# Shaping a minibinder for adenylate kinase

The target is adenylate kinase, the enzyme that converts ATP and AMP into two molecules of ADP. The binding site spans several helices and loops, where exposed hydrophobic side chains lie among charged ones.

Target sequence: MPHMQSLKSLSPIRICLPIFCMFSNLIGLFRKMKKSNLIMLGAPGSGKGTRAVALCEVLGIVQVATGDLFRNNLKGGTELGKLAKSYMDKGELVPDDVTAAMVKDRLLQPDVKKGFVLDGFPRTVKQADMLEEILSQIGEKISAVIYLDVPDEEIIKRISGRMVCEKCQTPYHKTFTPPKTEGVCDKCGGKLYTRDDDKPETVKKRLDVFRSTTFPLVEYYRNKGLLVTIPPELSANGAVSDMRELAQKLELL

The starting binder, a helical protein of 63 residues: QKDERIRELMKKVPYLSGEVEKILKKDREERLEMVYEMMFEADQEHDEEAFEVLKEVLKVVKE

All structures and binding effects here are computed, and nothing has been measured. Each mutant is made from the best design so far, called the incumbent, and compared with it.

## 1. Position 18

Q: Binder G18, in helix 2, has no steady contact with the target. What does G to N at position 18 do?

A: The swap is predicted to be harmless, and the incumbent stays. N18 only grazes target R195, probably too lightly to matter.

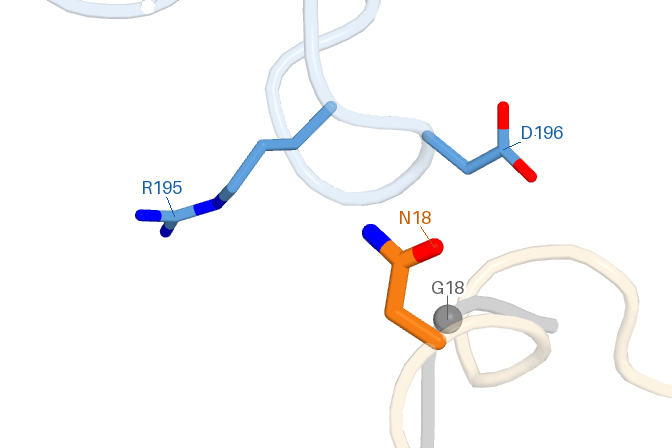
G to N at position 18, with the old residue gray, the new one orange and target R195 and D196 blue. In every panel, a dashed line is a polar contact in that particular model; a bond that most other predictions lack is treated as absent in the text.

## 2. Position 44

Q: Binder Q44, in helix 3, rests against target R123 and hydrogen-bonds to it through its own backbone. How does Q to M at position 44 fare?

A: Predicted binding is about the same, so Q44 remains. Methionine preserves both interactions, as a backbone bond needs no particular side chain. Elsewhere, binder S17 and D43 lose their hydrogen bonds to the target without evident cost.

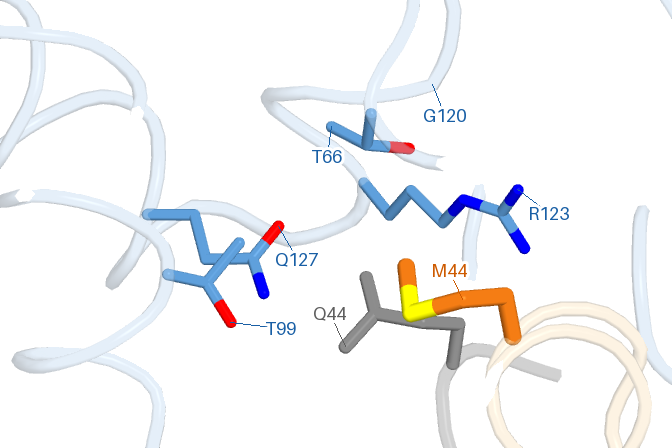
Q to M at position 44, near target T66, G120 and R123.

## 3. Position 44

Q: What about Q to L at position 44, at the same contact with target R123?

A: This too is predicted to be harmless and is not kept. Leucine lies against R123 without the backbone bond, while binder D47 gains a salt bridge to target R206. The changes may offset each other.

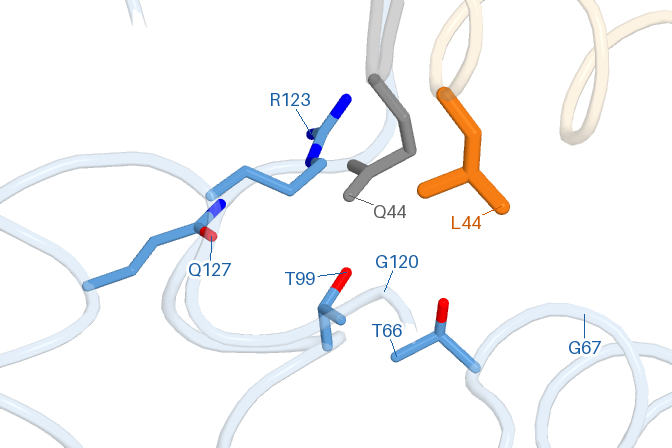
Q to L at position 44, near target T66, G67 and R123.

## 4. Positions 18, 49 and 51

Q: Binder G18 has no steady partner. In helix 4, E49 pairs with target K205, and F51 covers target G91, E92 and L93. What follows from G to D at position 18, E to Q at position 49 and F to R at position 51?

A: The mutant is a predicted loss and is dropped. D18 forms a salt bridge with target R195, but Q49 lets go of K205. R51 touches L93 and hydrogen-bonds to the G91 backbone. Losing the ring or the original charge pair could be responsible.

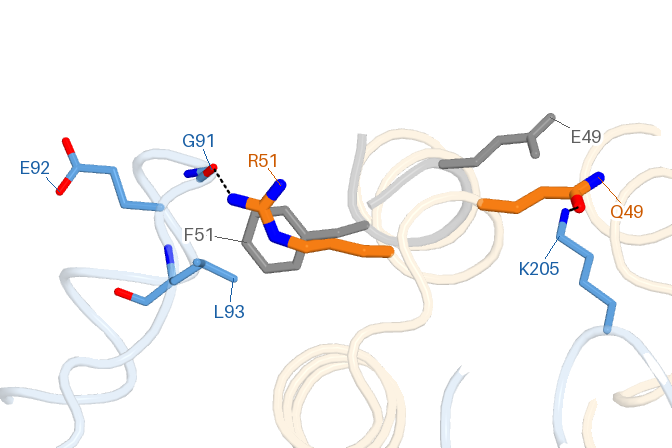
F to R at position 51 and E to Q at position 49, with target G91, E92, L93 and K205.

## 5. Position 43

Q: Binder D43, in helix 3, touches target L93 and hydrogen-bonds to the backbone of target V94. What does D to Y at position 43 do?

A: It is predicted to be harmful, so D43 stays. Tyrosine contacts L93 and V94 but makes no hydrogen bond. Mutant 2 tolerates losing that bond, so the ring's bulk may be part of the cost.

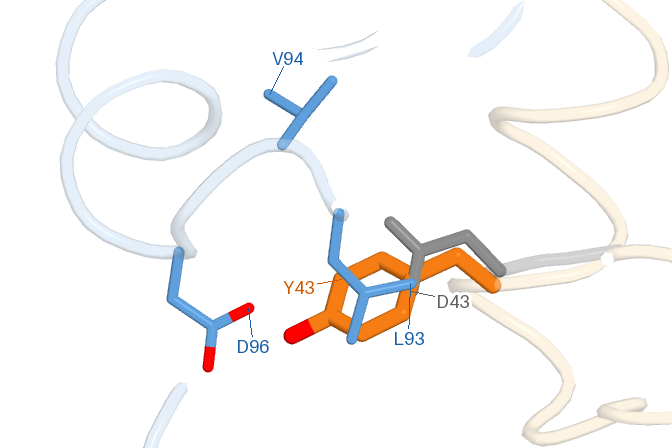
D to Y at position 43, beside target L93, V94 and D96.

## 6. Position 51

Q: Binder F51 lies on the target loop of G91, E92 and L93. How does F to W at position 51 fare?

A: It brings a predicted gain and becomes the incumbent. W51 sits on E92 and L93, while binder E33 newly reaches target L74 and binder F40 reaches target M88. The larger ring may help by subtly reseating the binder.

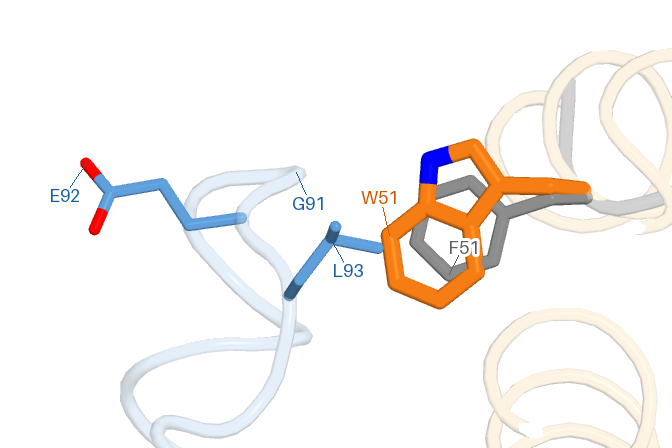
F to W at position 51 by target G91, E92 and L93, with the old binder laid onto the new pose.

## 7. Positions 40, 45 and 46

Q: In binder helix 3, F40 contacts target T66, F70 and M88, and E45 pairs with target R206. In the following loop, H46 touches target V209 and T213. What comes of F to L at position 40, E to D at position 45 and H to T at position 46?

A: Together they are predicted to be harmful, and none is kept. L40 finds hydrophobic partners, including target F70, L74 and V94, and D45 pairs with target R123, but T46 loses steady contact. That gap or the missing ring at position 40 may explain the result.

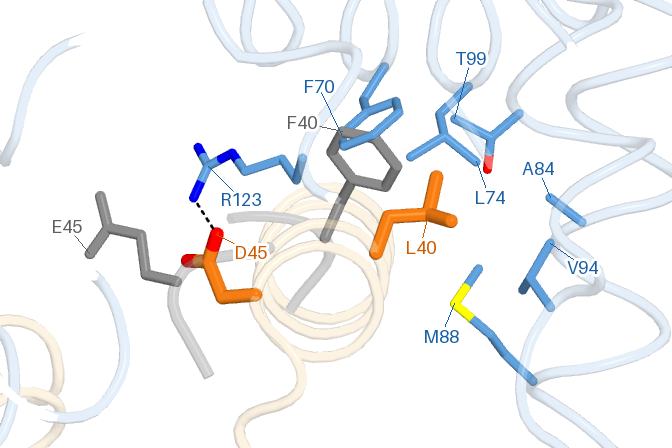
F to L at position 40 and E to D at position 45, with target F70, L74, M88, V94 and R123.

## 8. Position 15

Q: In the incumbent, binder Y15 in helix 2 leans on target D197. What does Y to V at position 15 do?

A: The swap is predicted to be helpful and is carried forward. V15 just brushes D197, and binder S17 regains a hydrogen bond to target D196. A smaller side chain may let helix 2 settle more comfortably, though that bond alone is a doubtful explanation because earlier mutants lose it harmlessly.

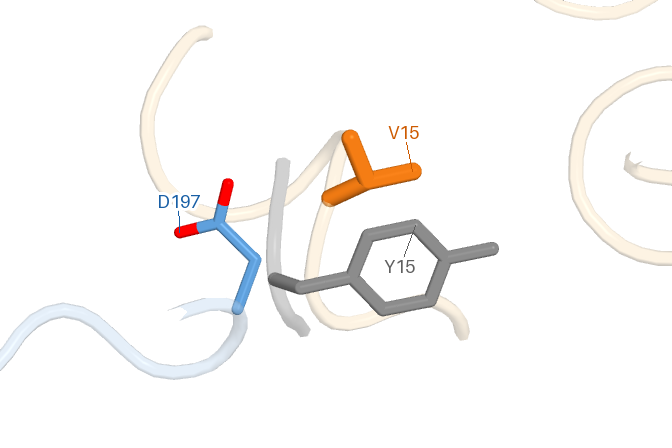
Y to V at position 15 near target D197, with the old binder laid onto the new pose.

## 9. Position 33

Q: Binder E33, in helix 3, lies against target L74 and K75. Does E to Q at position 33 matter?

A: The prediction hardly moves, and the incumbent stands. Glutamine touches the same residues, suggesting that the negative charge contributes little.

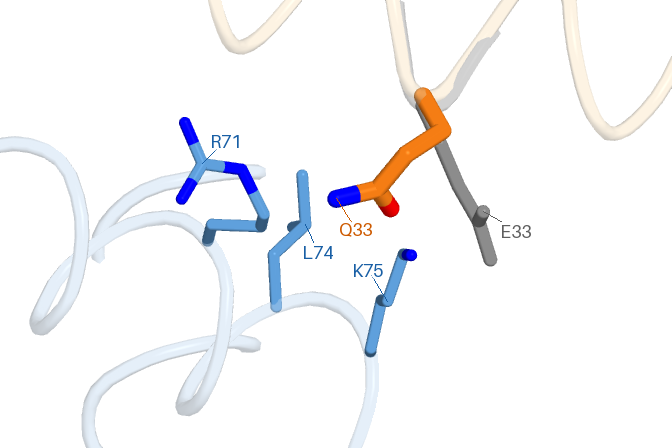
E to Q at position 33, with target R71, L74 and K75.

## 10. Positions 15, 36 and 62

Q: Binder V15 grazes target D197. Binder Y36, in helix 3, nestles among target F70, L74, K85 and M88 and hydrogen-bonds to target D89, which also pairs with K62 of binder helix 4. What follows from V to K at position 15, Y to F at position 36 and K to R at position 62?

A: A large predicted loss rules this mutant out. K15 still grazes D197, and R62 retains the salt bridge and adds a bond to the D89 backbone. F36 keeps its neighbours but lacks the hydroxyl that bonds to D89. That hydroxyl is the likeliest cause, although no mutant isolates it.

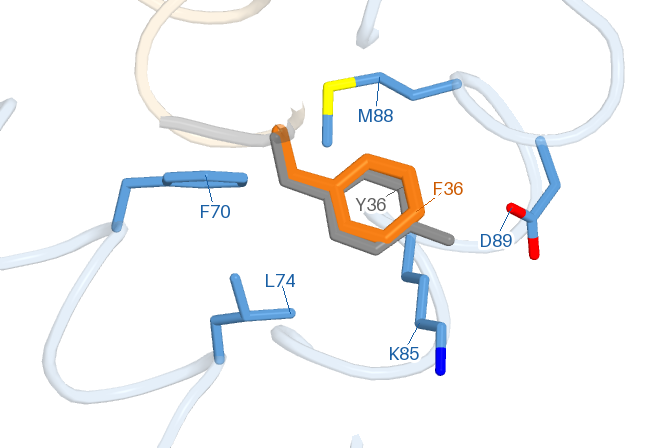
Y to F at position 36, among target F70, L74, K85, M88 and D89.

## 11. Position 46

Q: Binder H46 rests on target V209 and T213. How does H to E at position 46 fare?

A: It is predicted to be harmless, and H46 stays. Glutamate only skims those residues, so close packing here appears dispensable.

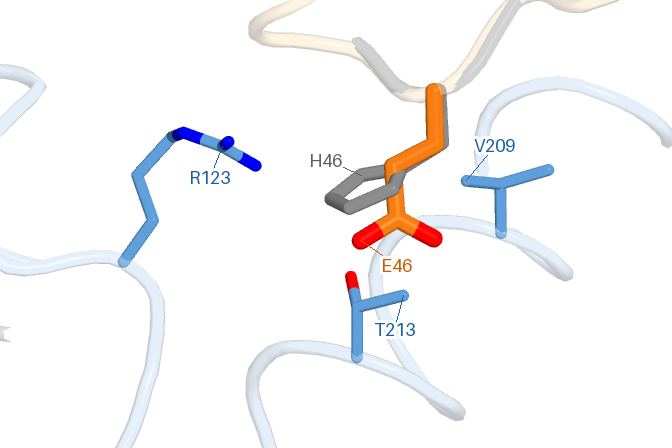
H to E at position 46, near target R123, V209 and T213.

## 12. Positions 12, 33 and 43

Q: Binder K12, in helix 1, has no steady partner, E33 touches target L74 and K75, and D43 meets target L93 and the V94 backbone. What comes of K to Q at position 12, E to Q at position 33 and D to Q at position 43?

A: The result is a predicted gain, and all three swaps enter the incumbent. Q12 remains out of contact, and Q33 adds a hydrogen bond to the backbone of target R71. Q43 keeps the V94 bond and now also presses against that residue. Since Q33 alone changes little, the longer, neutral Q43 is a plausible but unproven source of the gain.

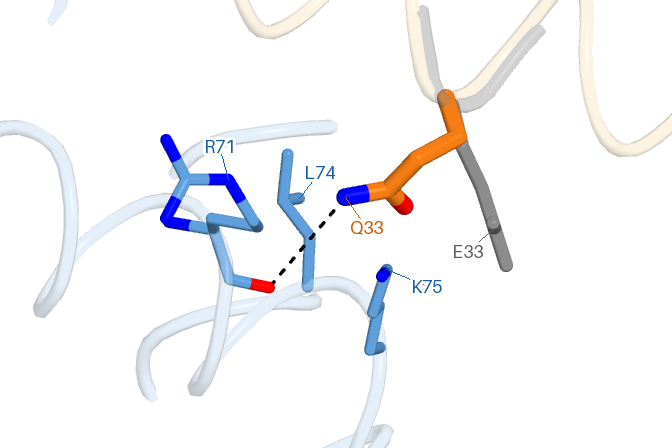
E to Q at position 33, beside target R71, L74 and K75.

## 13. Position 55

Q: Binder K55, in helix 4, touches target G91. What does K to L at position 55 do?

A: Neither gain nor loss is predicted, so K55 remains. Leucine makes the same contact, which apparently needs no charge.

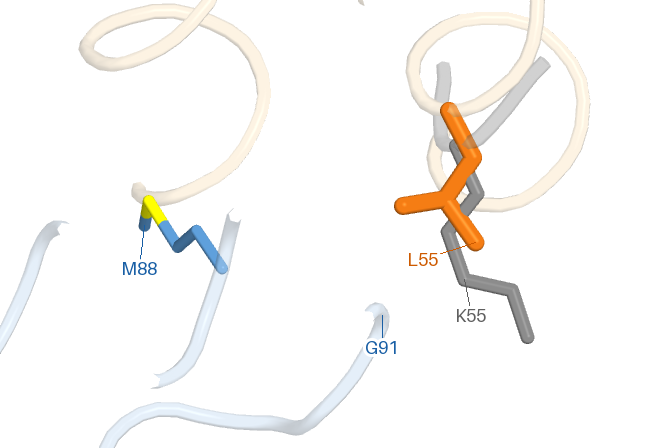
K to L at position 55, with target M88 and G91.

## 14. Positions 14, 36 and 46

Q: Binder P14, in helix 2, lies on target D196 and D197. Binder Y36 contacts target L74, K85 and M88 and bonds to D89, while binder H46 touches target V209 and T213. What follows from P to Y at position 14, Y to R at position 36 and H to Y at position 46?

A: The mutant is predicted to be very harmful and is discarded. The binder shifts, with Y14 making only faint contact and Y46 hydrogen-bonding to target R123 and T213. R36 pairs with D89 but leaves M88 and brings its positive charge near K85. Repulsion and lost packing may contribute, though the other swaps could share the blame.

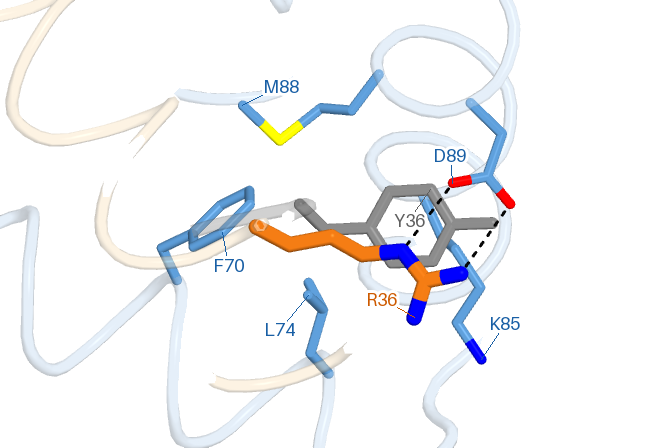
Y to R at position 36, among target F70, L74, K85, M88 and D89.

## 15. Position 51

Q: Binder W51 covers target E92 and L93. How does the reversal, W to F at position 51, fare?

A: It is predicted to be harmless, and the incumbent keeps W51. Phenylalanine contacts target G91 and L93, and binder E49 regains its salt bridge with target K205. Tryptophan's earlier advantage seems to depend on the surrounding sequence.

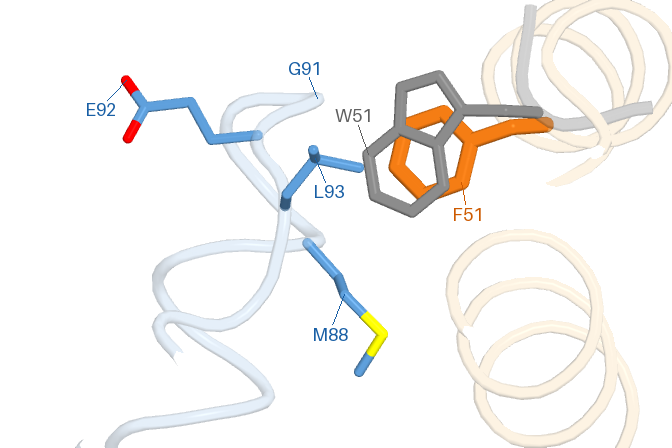
W to F at position 51, with target M88, G91, E92 and L93.

## 16. Positions 36, 43 and 46

Q: Binder Y36 bonds to target D89, Q43 bonds to the target V94 backbone, and H46 touches target V209 and T213. What comes of Y to D at position 36, Q to V at position 43 and H to Y at position 46?

A: The predicted loss is large, and the incumbent stands. The binder cannot be placed reliably, so there are no contacts to explain the result. On chemistry alone, D36 might repel D89, and valine's side chain cannot hydrogen-bond.

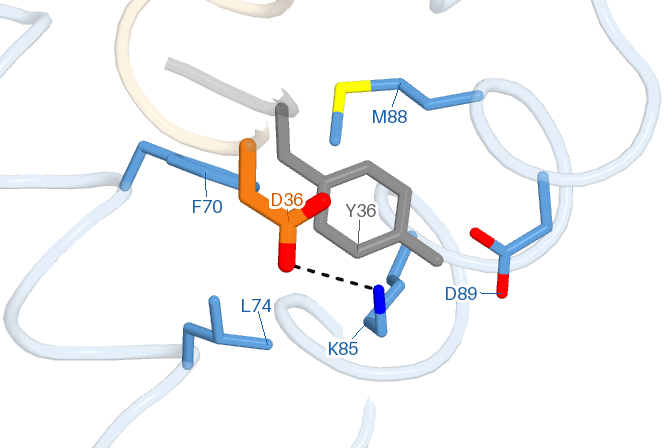
Y to D at position 36, with target F70, L74, K85, M88 and D89.

## 17. Position 55

Q: Binder K55 still rests on target G91. What does K to N at position 55 do?

A: Predicted binding is essentially unchanged, and the swap is not kept. The shorter asparagine only brushes target M88 and G91, suggesting that this contact is peripheral.

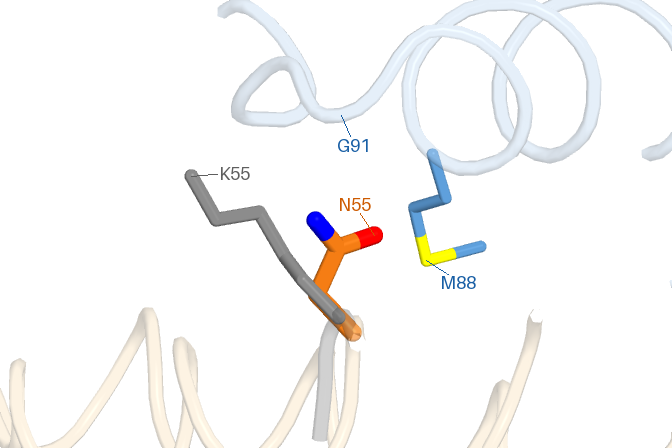
K to N at position 55, near target M88 and G91.

## 18. Position 62

Q: Binder K62 forms a salt bridge with target D89. How does K to L at position 62 fare?

A: The swap is predicted to be harmless, and K62 stays. Leucine scarcely reaches D89, while binder E49 pairs with target K205. The lost bridge may be worth little, or the new one may compensate.

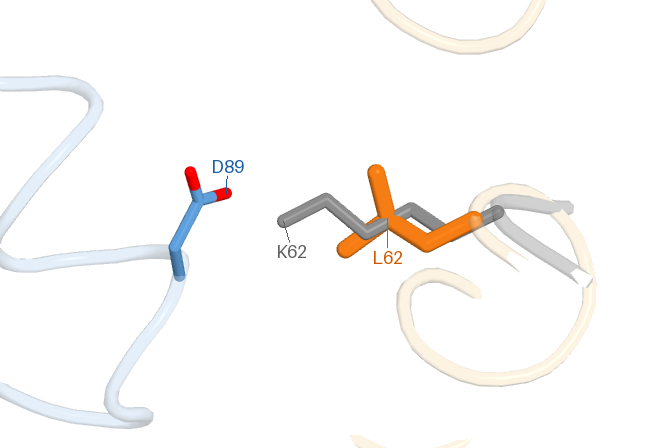
K to L at position 62, beside target D89.

## The final design

The best design overall is mutant 12: QKDERIRELMKQVPVLSGEVEKILKKDREERLQMVYEMMFEAQQEHDEEAWEVLKEVLKVVKE

It differs from the start in carrying Q12, V15, Q33, Q43 and W51. Together these give a large predicted gain, with a confidently modelled interface.

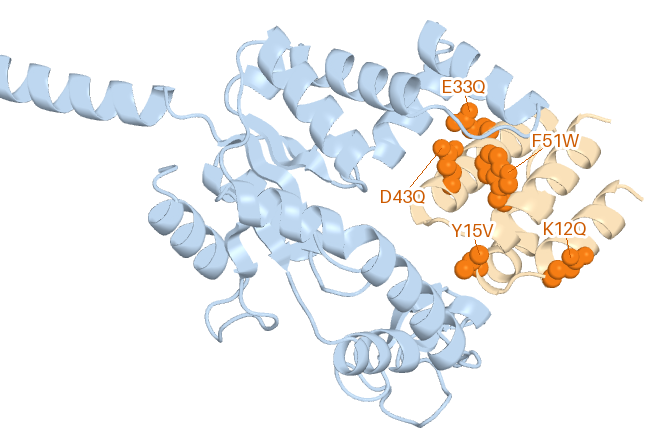
The whole final complex, with the target pale blue, the binder pale orange and side chains that differ from the start as orange spheres.

## What this target wants

The predictions favor an interface built on binder helix 3. There Y36, M39 and F40 cover the hydrophobic patch of target F70, L74 and M88, and E37 pairs with target R71. Tyrosine appears to suit position 36 by offering both a ring and a hydroxyl for target D89. Every mutant that replaces it is a large predicted loss, although each carries other swaps. The case for keeping F40 likewise rests on a combined mutant.

Along the target loop from G91 to V94, the predictions favor an aromatic ring at binder position 51 and a slender hydrogen-bonding side chain, such as glutamine, at 43. Near target D197, they prefer valine to tyrosine at binder position 15. Binder positions 18, 33, 44, 46, 55 and 62 tolerate the single swaps tried.

The choices to avoid are tyrosine at binder position 43 and, less certainly, a charged side chain at 36 or 51 or removal of the Y36 hydroxyl.